# Fitting a helical minibinder to an LTXXQ motif family protein

A lone tryptophan sits in the binding site of our target, an LTXXQ motif family protein. Around it, helices display methionines, leucines and a generous supply of lysines. The binder facing this surface is a helical miniprotein of 92 residues.

Target sequence: MTFTNVSAQAKKLKDTTPEQRAKMQTEWMTTKLALNTSQIQKVSALNLQYAQKNEPIIQSSENKLSKFKKLKALQKEKSNALSQILDAAQYQKYQEIKDQMIQTLKEKRK

Starting binder: NKKKNKRKVKADDIGAHAVDLLEKAEESLEDALAAYVFFNAAFEIVDELHKEFTKDPDFDEDDMKDFAKDLAELIVKFAKEFRKELEALRKQ

A model of the two together, with the target as the first chain:
Amino acid sequence: MTFTNVSAQAKKLKDTTPEQRAKMQTEWMTTKLALNTSQIQKVSALNLQYAQKNEPIIQSSENKLSKFKKLKALQKEKSNALSQILDAAQYQKYQEIKDQMIQTLKEKRK
Amino acid sequence: NKKKNKRKVKADDIGAHAVDLLEKAEESLEDALAAYVFFNAAFEIVDELHKEFTKDPDFDEDDMKDFAKDLAELIVKFAKEFRKELEALRKQ
Repeated sequence: MTFTNVSAQAKKLKDTTPEQRAKMQTEWMTTKLALNTSQIQKVSALNLQYAQKNEPIIQSSENKLSKFKKLKALQKEKSNALSQILDAAQYQKYQEIKDQMIQTLKEKRK
Repeated sequence: NKKKNKRKVKADDIGAHAVDLLEKAEESLEDALAAYVFFNAAFEIVDELHKEFTKDPDFDEDDMKDFAKDLAELIVKFAKEFRKELEALRKQ
């Protein structure tokens, strides 16, 4: 039935596909960083590449610390590649979003 | 309730606990995908946060768990705001 699909049943990260995750990340980066057409193409390819690398780790039975360390190492590689696609202002805006989270968490600890 | 075991908490413990909480809290495909956008923030900020908070020598495992919960809740907040933005754009 067209009203029942697999997407309506997905509830966890491991139930998403690399393509779905990469598409959402690209939409977010395009919107928040005002990417141009060339950057959208490069960022889309990069997001898919790393979503595909993350997939076996997400699906593995490893403990959560082991998974986190592996995903963190892949994110570091991706961020280095991203810095080559974004201009300086866009990369700074990407960092400002993370800085906002850090500042919010510091204020909760006061 | 005195705690005698002051096991040192590492940066990756904070992030791993936060991601575990997020994975258990996801209720829909859209929730999981939006939260995934901000998982990358957890990977990139935990070292900086750990450096700042471990200036307090009394930072312990209970503090780590509270912090991981706060990080997970913040990611959920950012994800909800992003989903609202996407939904508003699609209604145009």

Every structure and binding outcome here is a computational prediction, and none comes from an experiment. Each step applies several mutations to the best binder so far, called the incumbent, and is judged against it.

## Step 1: S28V+Y36K

Problem: What happens when a loop serine becomes valine and a helix 2 tyrosine becomes lysine?

Solution: Predicted affinity falls sharply. Binder Tyr36 had rested against target Leu13, Arg21 and Gln25 and hydrogen-bonded to Asn54. Lysine could be repelled by that arginine, but the variant cannot be placed reliably on the target, so the cause is uncertain. The starting design stays.

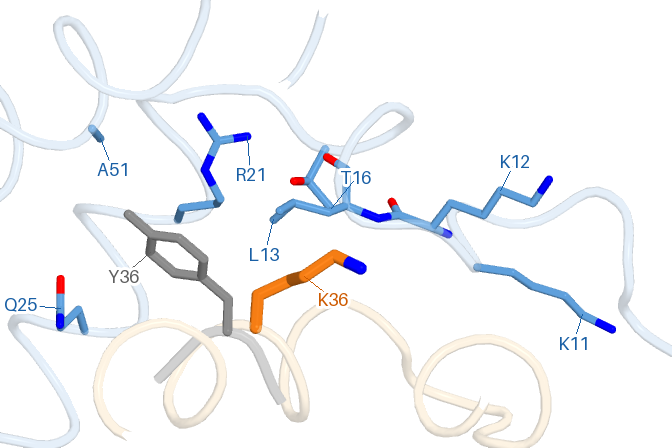
Y36K near target Leu13, Arg21 and Gln25, with the old side chain gray, the new one orange and target residues blue. Throughout, dashed lines are the polar contacts of just the one model drawn; the discussion ignores those that don't recur across predictions.

## Step 2: F38Y+F43I

Problem: How does helix 2 fare when two phenylalanines become tyrosine and isoleucine?

Solution: The modelled interface improves, and both mutations carry forward. Binder Tyr38 still lies against target Trp28 and Met101 and adds a hydrogen bond to the tryptophan. Binder Ile43 keeps target Phe68, Lys72 and Gln75, while target Leu71 passes to binder Phe39. The added hydroxyl, the repacking or both may help.

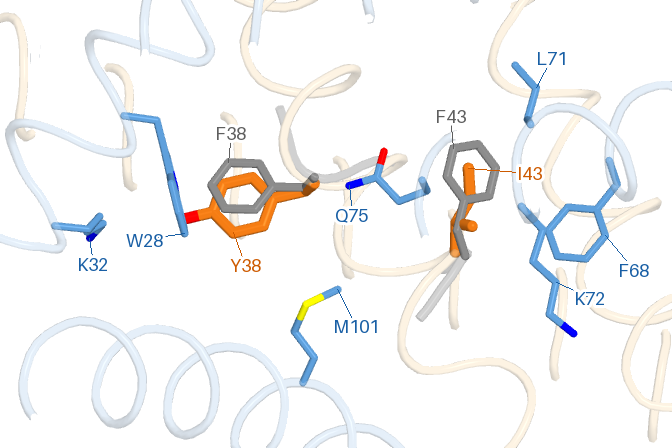
F43I and F38Y with target Trp28, Phe68, Leu71, Lys72 and Met101.

## Step 3: D20H+V46E+L71F

Problem: What comes of one mutation in each helix, two of them altering charge?

Solution: The trio is predicted to impair binding and is dropped. Binder His20 lacks aspartate's salt bridge to target Lys64. Binder Glu46 gains one to target Lys72, but binder Asp12 loses its own, and a charge replaces valine against target Phe68. These costs may outweigh binder Phe71's closer contact with target Leu105.

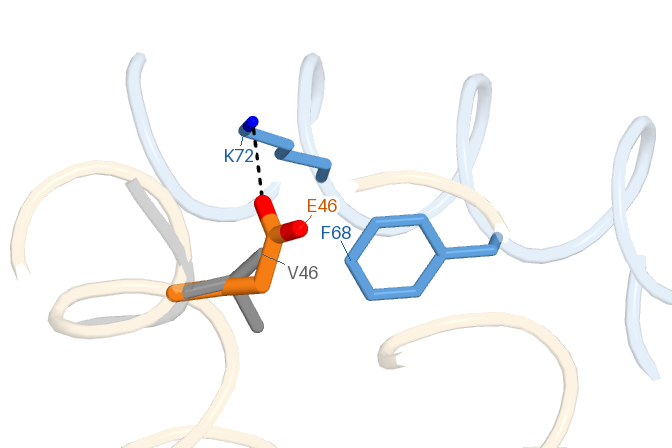
V46E beside target Phe68 and Lys72.

## Step 4: D12W+L21W+Y36T

Problem: What do two tryptophans in helix 1 and a threonine in helix 2 do?

Solution: The modelled interface deteriorates badly, so the incumbent stays. Binder Trp12 touches target Leu65, giving up aspartate's contacts with Phe68 and Lys69 and its salt bridge to Lys72. Binder Trp21 finds no stable partner, and Thr36 loses the hydrogen bond to target Asn54. The blame cannot be assigned to one mutation.

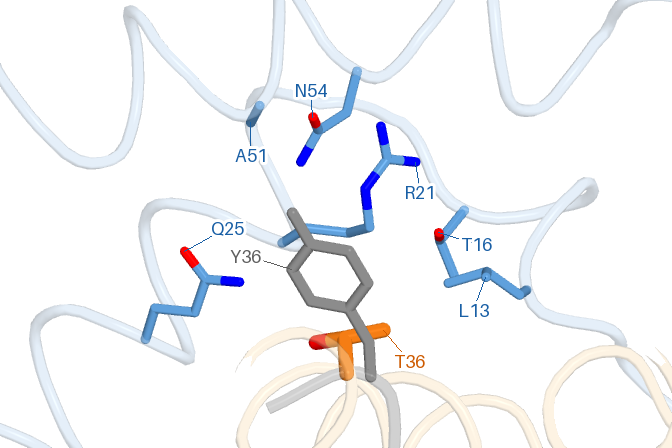
Y36T among target Leu13, Arg21, Gln25 and Asn54.

## Step 5: G15L+A34M+Y36N

Problem: What if two small residues in helices 1 and 2 grow while binder Tyr36 shrinks?

Solution: Predicted affinity hardly moves, and nothing is kept. Binder Leu15 and Met34 make fuller contact with target Phe68 and Met24, respectively. Binder Asn36 retains target Leu13 but lets go of Arg21 and Asn54. Gains and losses may cancel, or each may be minor.

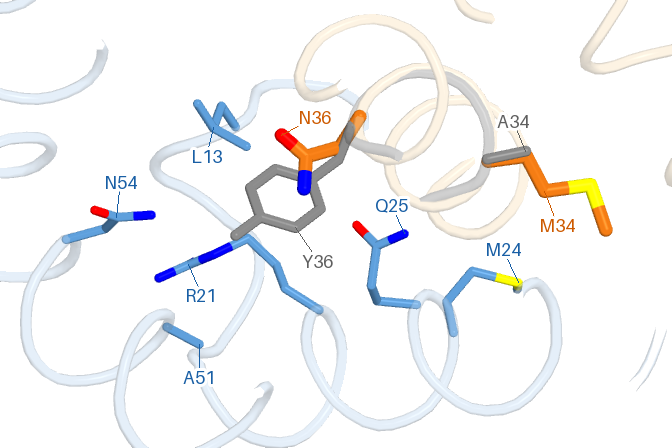
Y36N and A34M with target Leu13, Arg21, Met24 and Asn54.

## Step 6: E27K+D63E+L74P

Problem: How does a charge reversal in the loop combine with a longer acid and a proline in helix 3?

Solution: The set is predicted to impair binding severely and is discarded. No dependable model of the complex emerges. Previously, binder Asp63 paired with target Arg109, and binder Leu74 lay against target Met101, Thr104 and Leu105. Proline is a plausible culprit because it interrupts a helix's backbone hydrogen bonds.

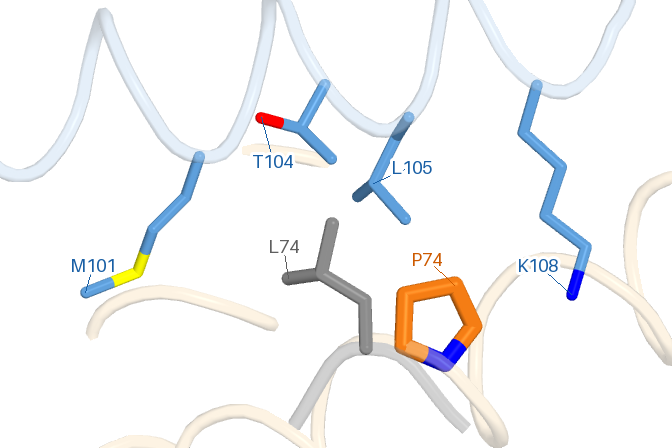
L74P near target Met101, Thr104, Leu105 and Lys108.

## Step 7: D12K+A42F+D47E

Problem: What follows from reversing a charge in helix 1 and enlarging two residues in helix 2?

Solution: Predicted affinity falls, leaving the incumbent in place. Binder Lys12 forfeits the salt bridge to target Lys72 and sits near target Lys69, where repulsion is likely. The other mutations look quieter: binder Glu47 preserves its pairing with target Lys72, and binder Phe42, like alanine, only grazes target Met101.

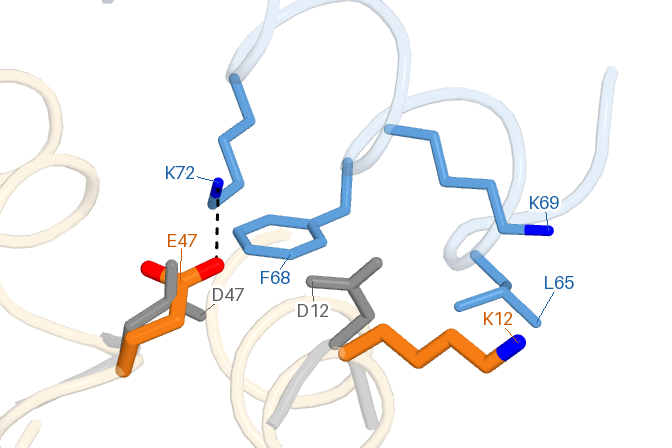
D12K and D47E with target Leu65, Phe68, Lys69 and Lys72.

## Step 8: E27V+A41L+F78R

Problem: How do a loop valine, a helix 2 leucine and a helix 3 arginine perform together?

Solution: Predicted affinity rises, making this the incumbent. Where alanine touched only target Met101, binder Leu41 also reaches target Trp28, Tyr94 and Lys98, apparently filling a largely nonpolar pocket. Binder Val27 forms a backbone hydrogen bond with target Lys11. Binder Arg78 trades packing against target Gln100 and Met101 for a hydrogen bond to Thr104. Any of these may contribute.

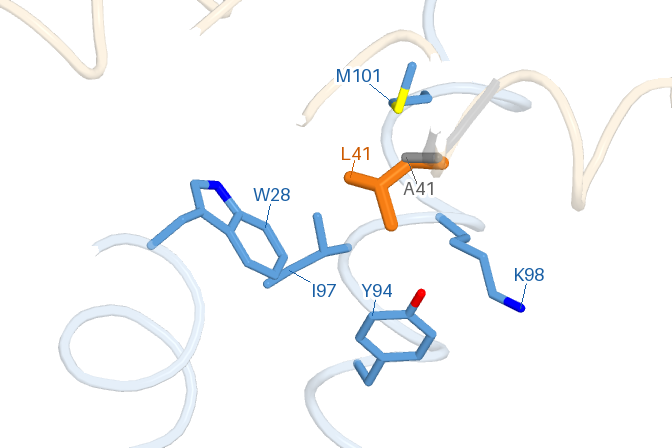
A41L among target Trp28, Tyr94, Ile97, Lys98 and Met101.

## Step 9: Y36A+E44D

Problem: What is the effect of shortening two side chains on helix 2?

Solution: Predicted binding is about the same, and the incumbent holds. Binder Ala36 keeps target Arg21 but loses Leu13 and Asn54, suggesting that the tyrosine ring is dispensable here. Binder Asp44 preserves glutamate's hydrogen bonds to target Gln75 and Tyr94 and its salt bridge to Lys98.

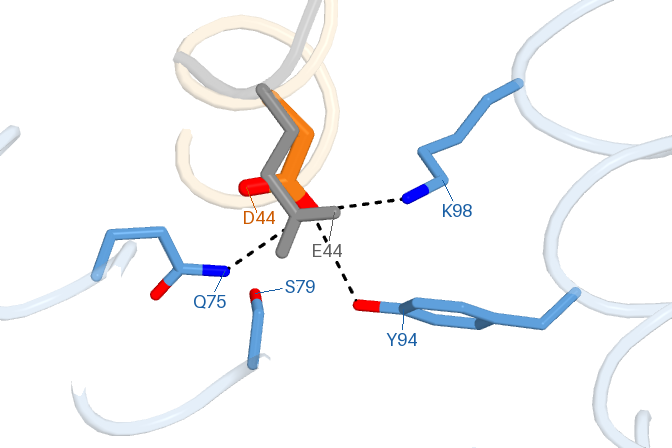
E44D with target Gln75, Ser79, Tyr94 and Lys98.

## Step 10: H17F+L33Y

Problem: What changes with phenylalanine in helix 1 and tyrosine in helix 2?

Solution: The modelled interface is about as good as before, so neither is adopted. Binder Tyr33 keeps leucine's contacts with target Thr16, Gln20, Arg21 and Met24 and hydrogen-bonds to the backbone of Thr17. Binder Phe17 loses histidine's hydrogen bond to target Lys64, perhaps making an even trade.

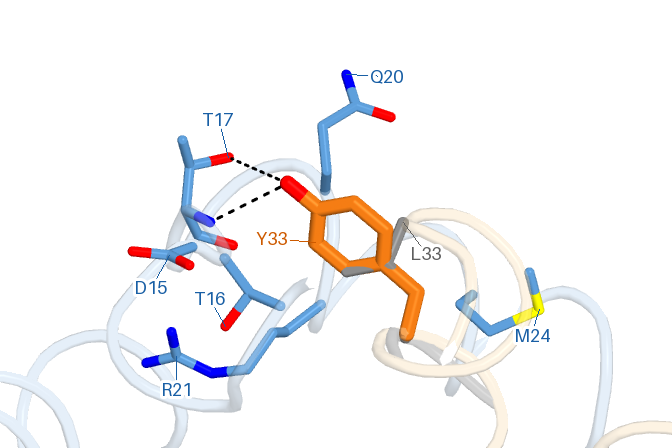
L33Y beside target Thr16, Thr17, Gln20, Arg21 and Met24.

## Step 11: I45D+E52D

Problem: How does the target respond to two new aspartates on the binder's helix 2?

Solution: The modelled interface deteriorates, and the pair is rejected. Binder Ile45 had nestled against target Lys98, Met101 and Ile102, whereas aspartate reaches only the last. Shielding a charge from water in this greasy patch is probably costly. Binder Asp52 keeps the salt bridge to target Lys106 but loses the accompanying packing.

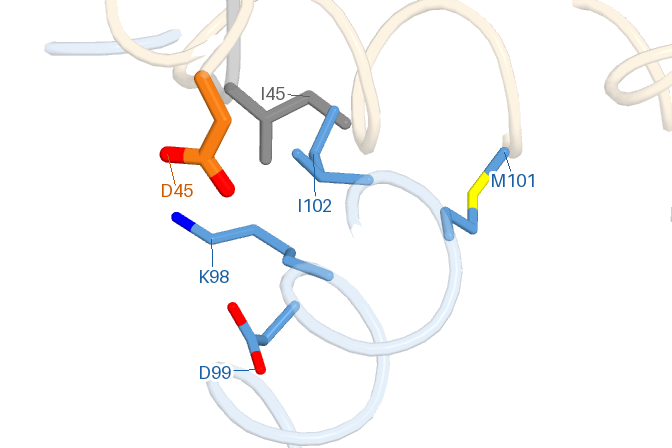
I45D near target Lys98, Asp99, Met101 and Ile102.

## Step 12: L29A+A32L+E48N

Problem: What if a leucine moves along helix 2 and an acid becomes an amide?

Solution: Predicted affinity stays level, and the incumbent remains. Binder Leu32 touches target Lys11 and Lys12, possibly standing in for binder Leu29, which had touched the former. Binder Asn48 removes a negative charge near target Asp99 but loses most of its contact with Ile102.

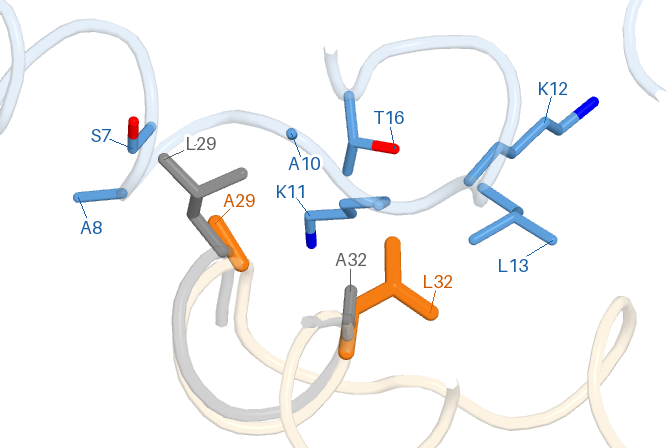
L29A and A32L with target Ala10, Lys11, Lys12 and Leu13.

## Step 13: E30Y+L41W

Problem: What do two large aromatic residues bring to helix 2?

Solution: Predicted affinity falls steeply, and neither survives. Binder Trp41 keeps leucine's partners and adds target Ile97, while binder Tyr30 settles against target Met24. The new contacts alone do not explain the drop. Tryptophan may crowd the pocket and shift the helix, since binder Phe39 loses target Phe68 and binder Asn40 loses its hydrogen bond to target Gln25.

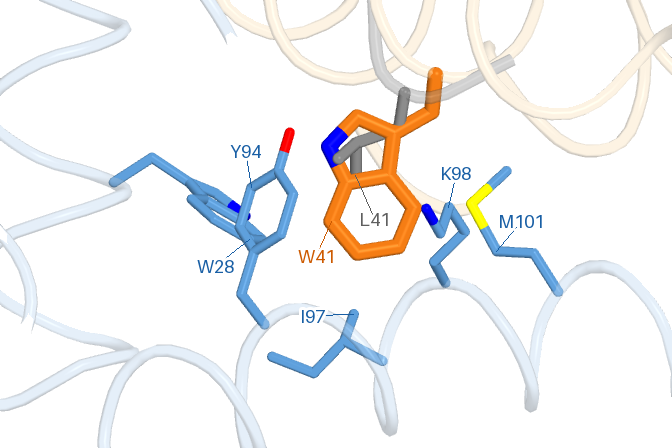
L41W among target Trp28, Tyr94, Ile97, Lys98 and Met101.

## Step 14: N40D+L74Q

Problem: Where do an acid in helix 2 and an amide in helix 3 leave the design?

Solution: Expected binding is essentially unchanged, as is the incumbent. Binder Asp40, like asparagine, hydrogen-bonds to target Gln25 and touches Gln75. Binder Gln74 keeps target Thr104 but releases Met101 and Leu105, so this position seems not to require a hydrophobic side chain.

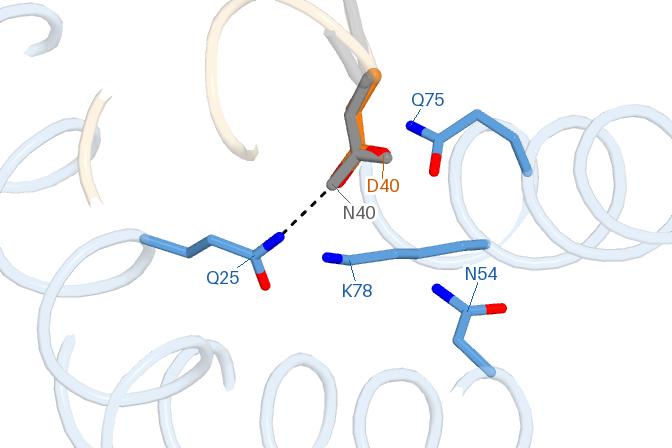
N40D with target Gln25, Asn54, Gln75 and Lys78.

## Step 15: N40Y+D63R

Problem: What about a tyrosine in helix 2 alongside a charge reversal in helix 3?

Solution: The pair makes little difference to predicted affinity and is set aside. Binder Tyr40 lies against target Gln25 and Gln75 and takes over binder Tyr36's hydrogen bond to target Asn54. Binder Arg63 abandons the salt bridge to target Arg109, a loss that appears small or compensated.

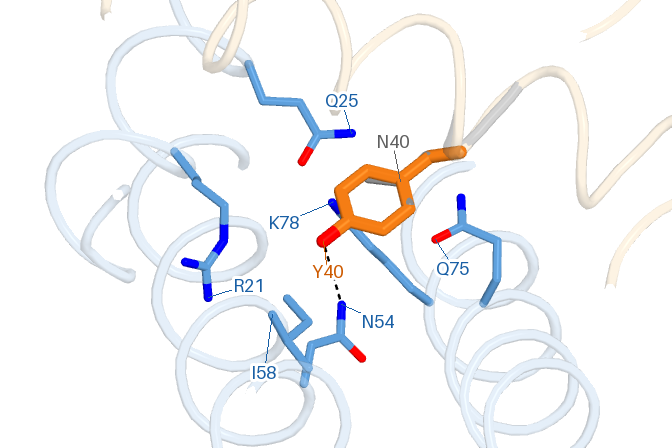
N40Y among target Gln25, Asn54, Ile58 and Gln75.

## Step 16: V27L+F67L

Problem: How do leucines in the loop and helix 3 affect the design?

Solution: Together they are predicted to improve binding, and both are kept. Binder Leu27 maintains the backbone hydrogen bond to target Lys11. Binder Leu67 largely withdraws from target Leu105 and Arg109, while binder Leu71 gains contact with target Leu105. Repacking may help, but the contacts offer no clear explanation.

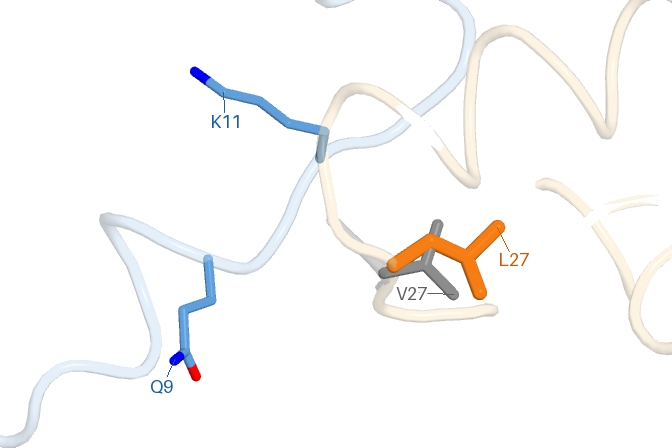
V27L beside target Gln9 and Lys11.

## The final design

The best design is the one from step 16, with predicted binding far better than at the start. Relative to the starting binder, it carries E27L+F38Y+A41L+F43I+F67L+F78R.

Final binder: NKKKNKRKVKADDIGAHAVDLLEKAELSLEDALAAYVYFNLAIEIVDELHKEFTKDPDFDEDDMKDLAKDLAELIVKRAKEFRKELEALRKQ

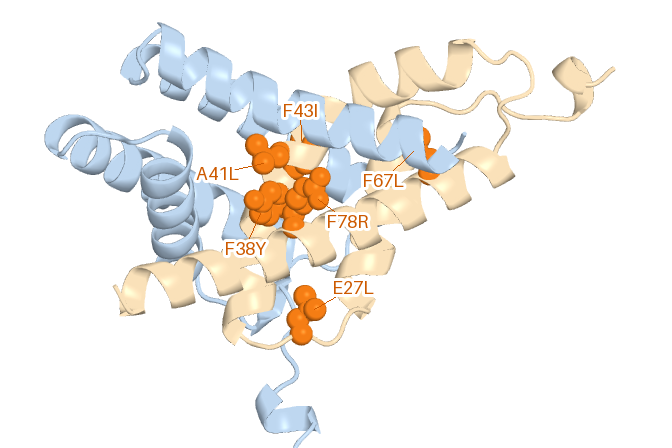
The final complex, with the target pale blue, the binder pale orange and side chains that differ from the start as orange spheres.

## What this target wants

The predictions favor a mostly nonpolar face on binder helix 2. Leu41 occupies the pocket formed by target Trp28, Tyr94, Lys98 and Met101, with binder Tyr38 hydrogen-bonding to the tryptophan. Binder Ile43 and Val46 cover target Phe68, and binder Ile45 meets target Ile102.

Around this core, the favored designs offer acids to the target's lysines. Binder Asp12 and Asp47 pair with target Lys72, binder Asp20 with target Lys64, and either acid at binder position 44 with target Lys98. Valine or leucine at binder position 27 accompanies a backbone link to target Lys11. Binder positions 36, 40, 63 and 74 tolerate some variety.

The predictions argue against acids at binder positions 45 and 46, removal of the acids at 12 and 20, tryptophan at 41, lysine at 36 and proline at 74. Each appears only alongside other mutations, so these cautions remain inferences.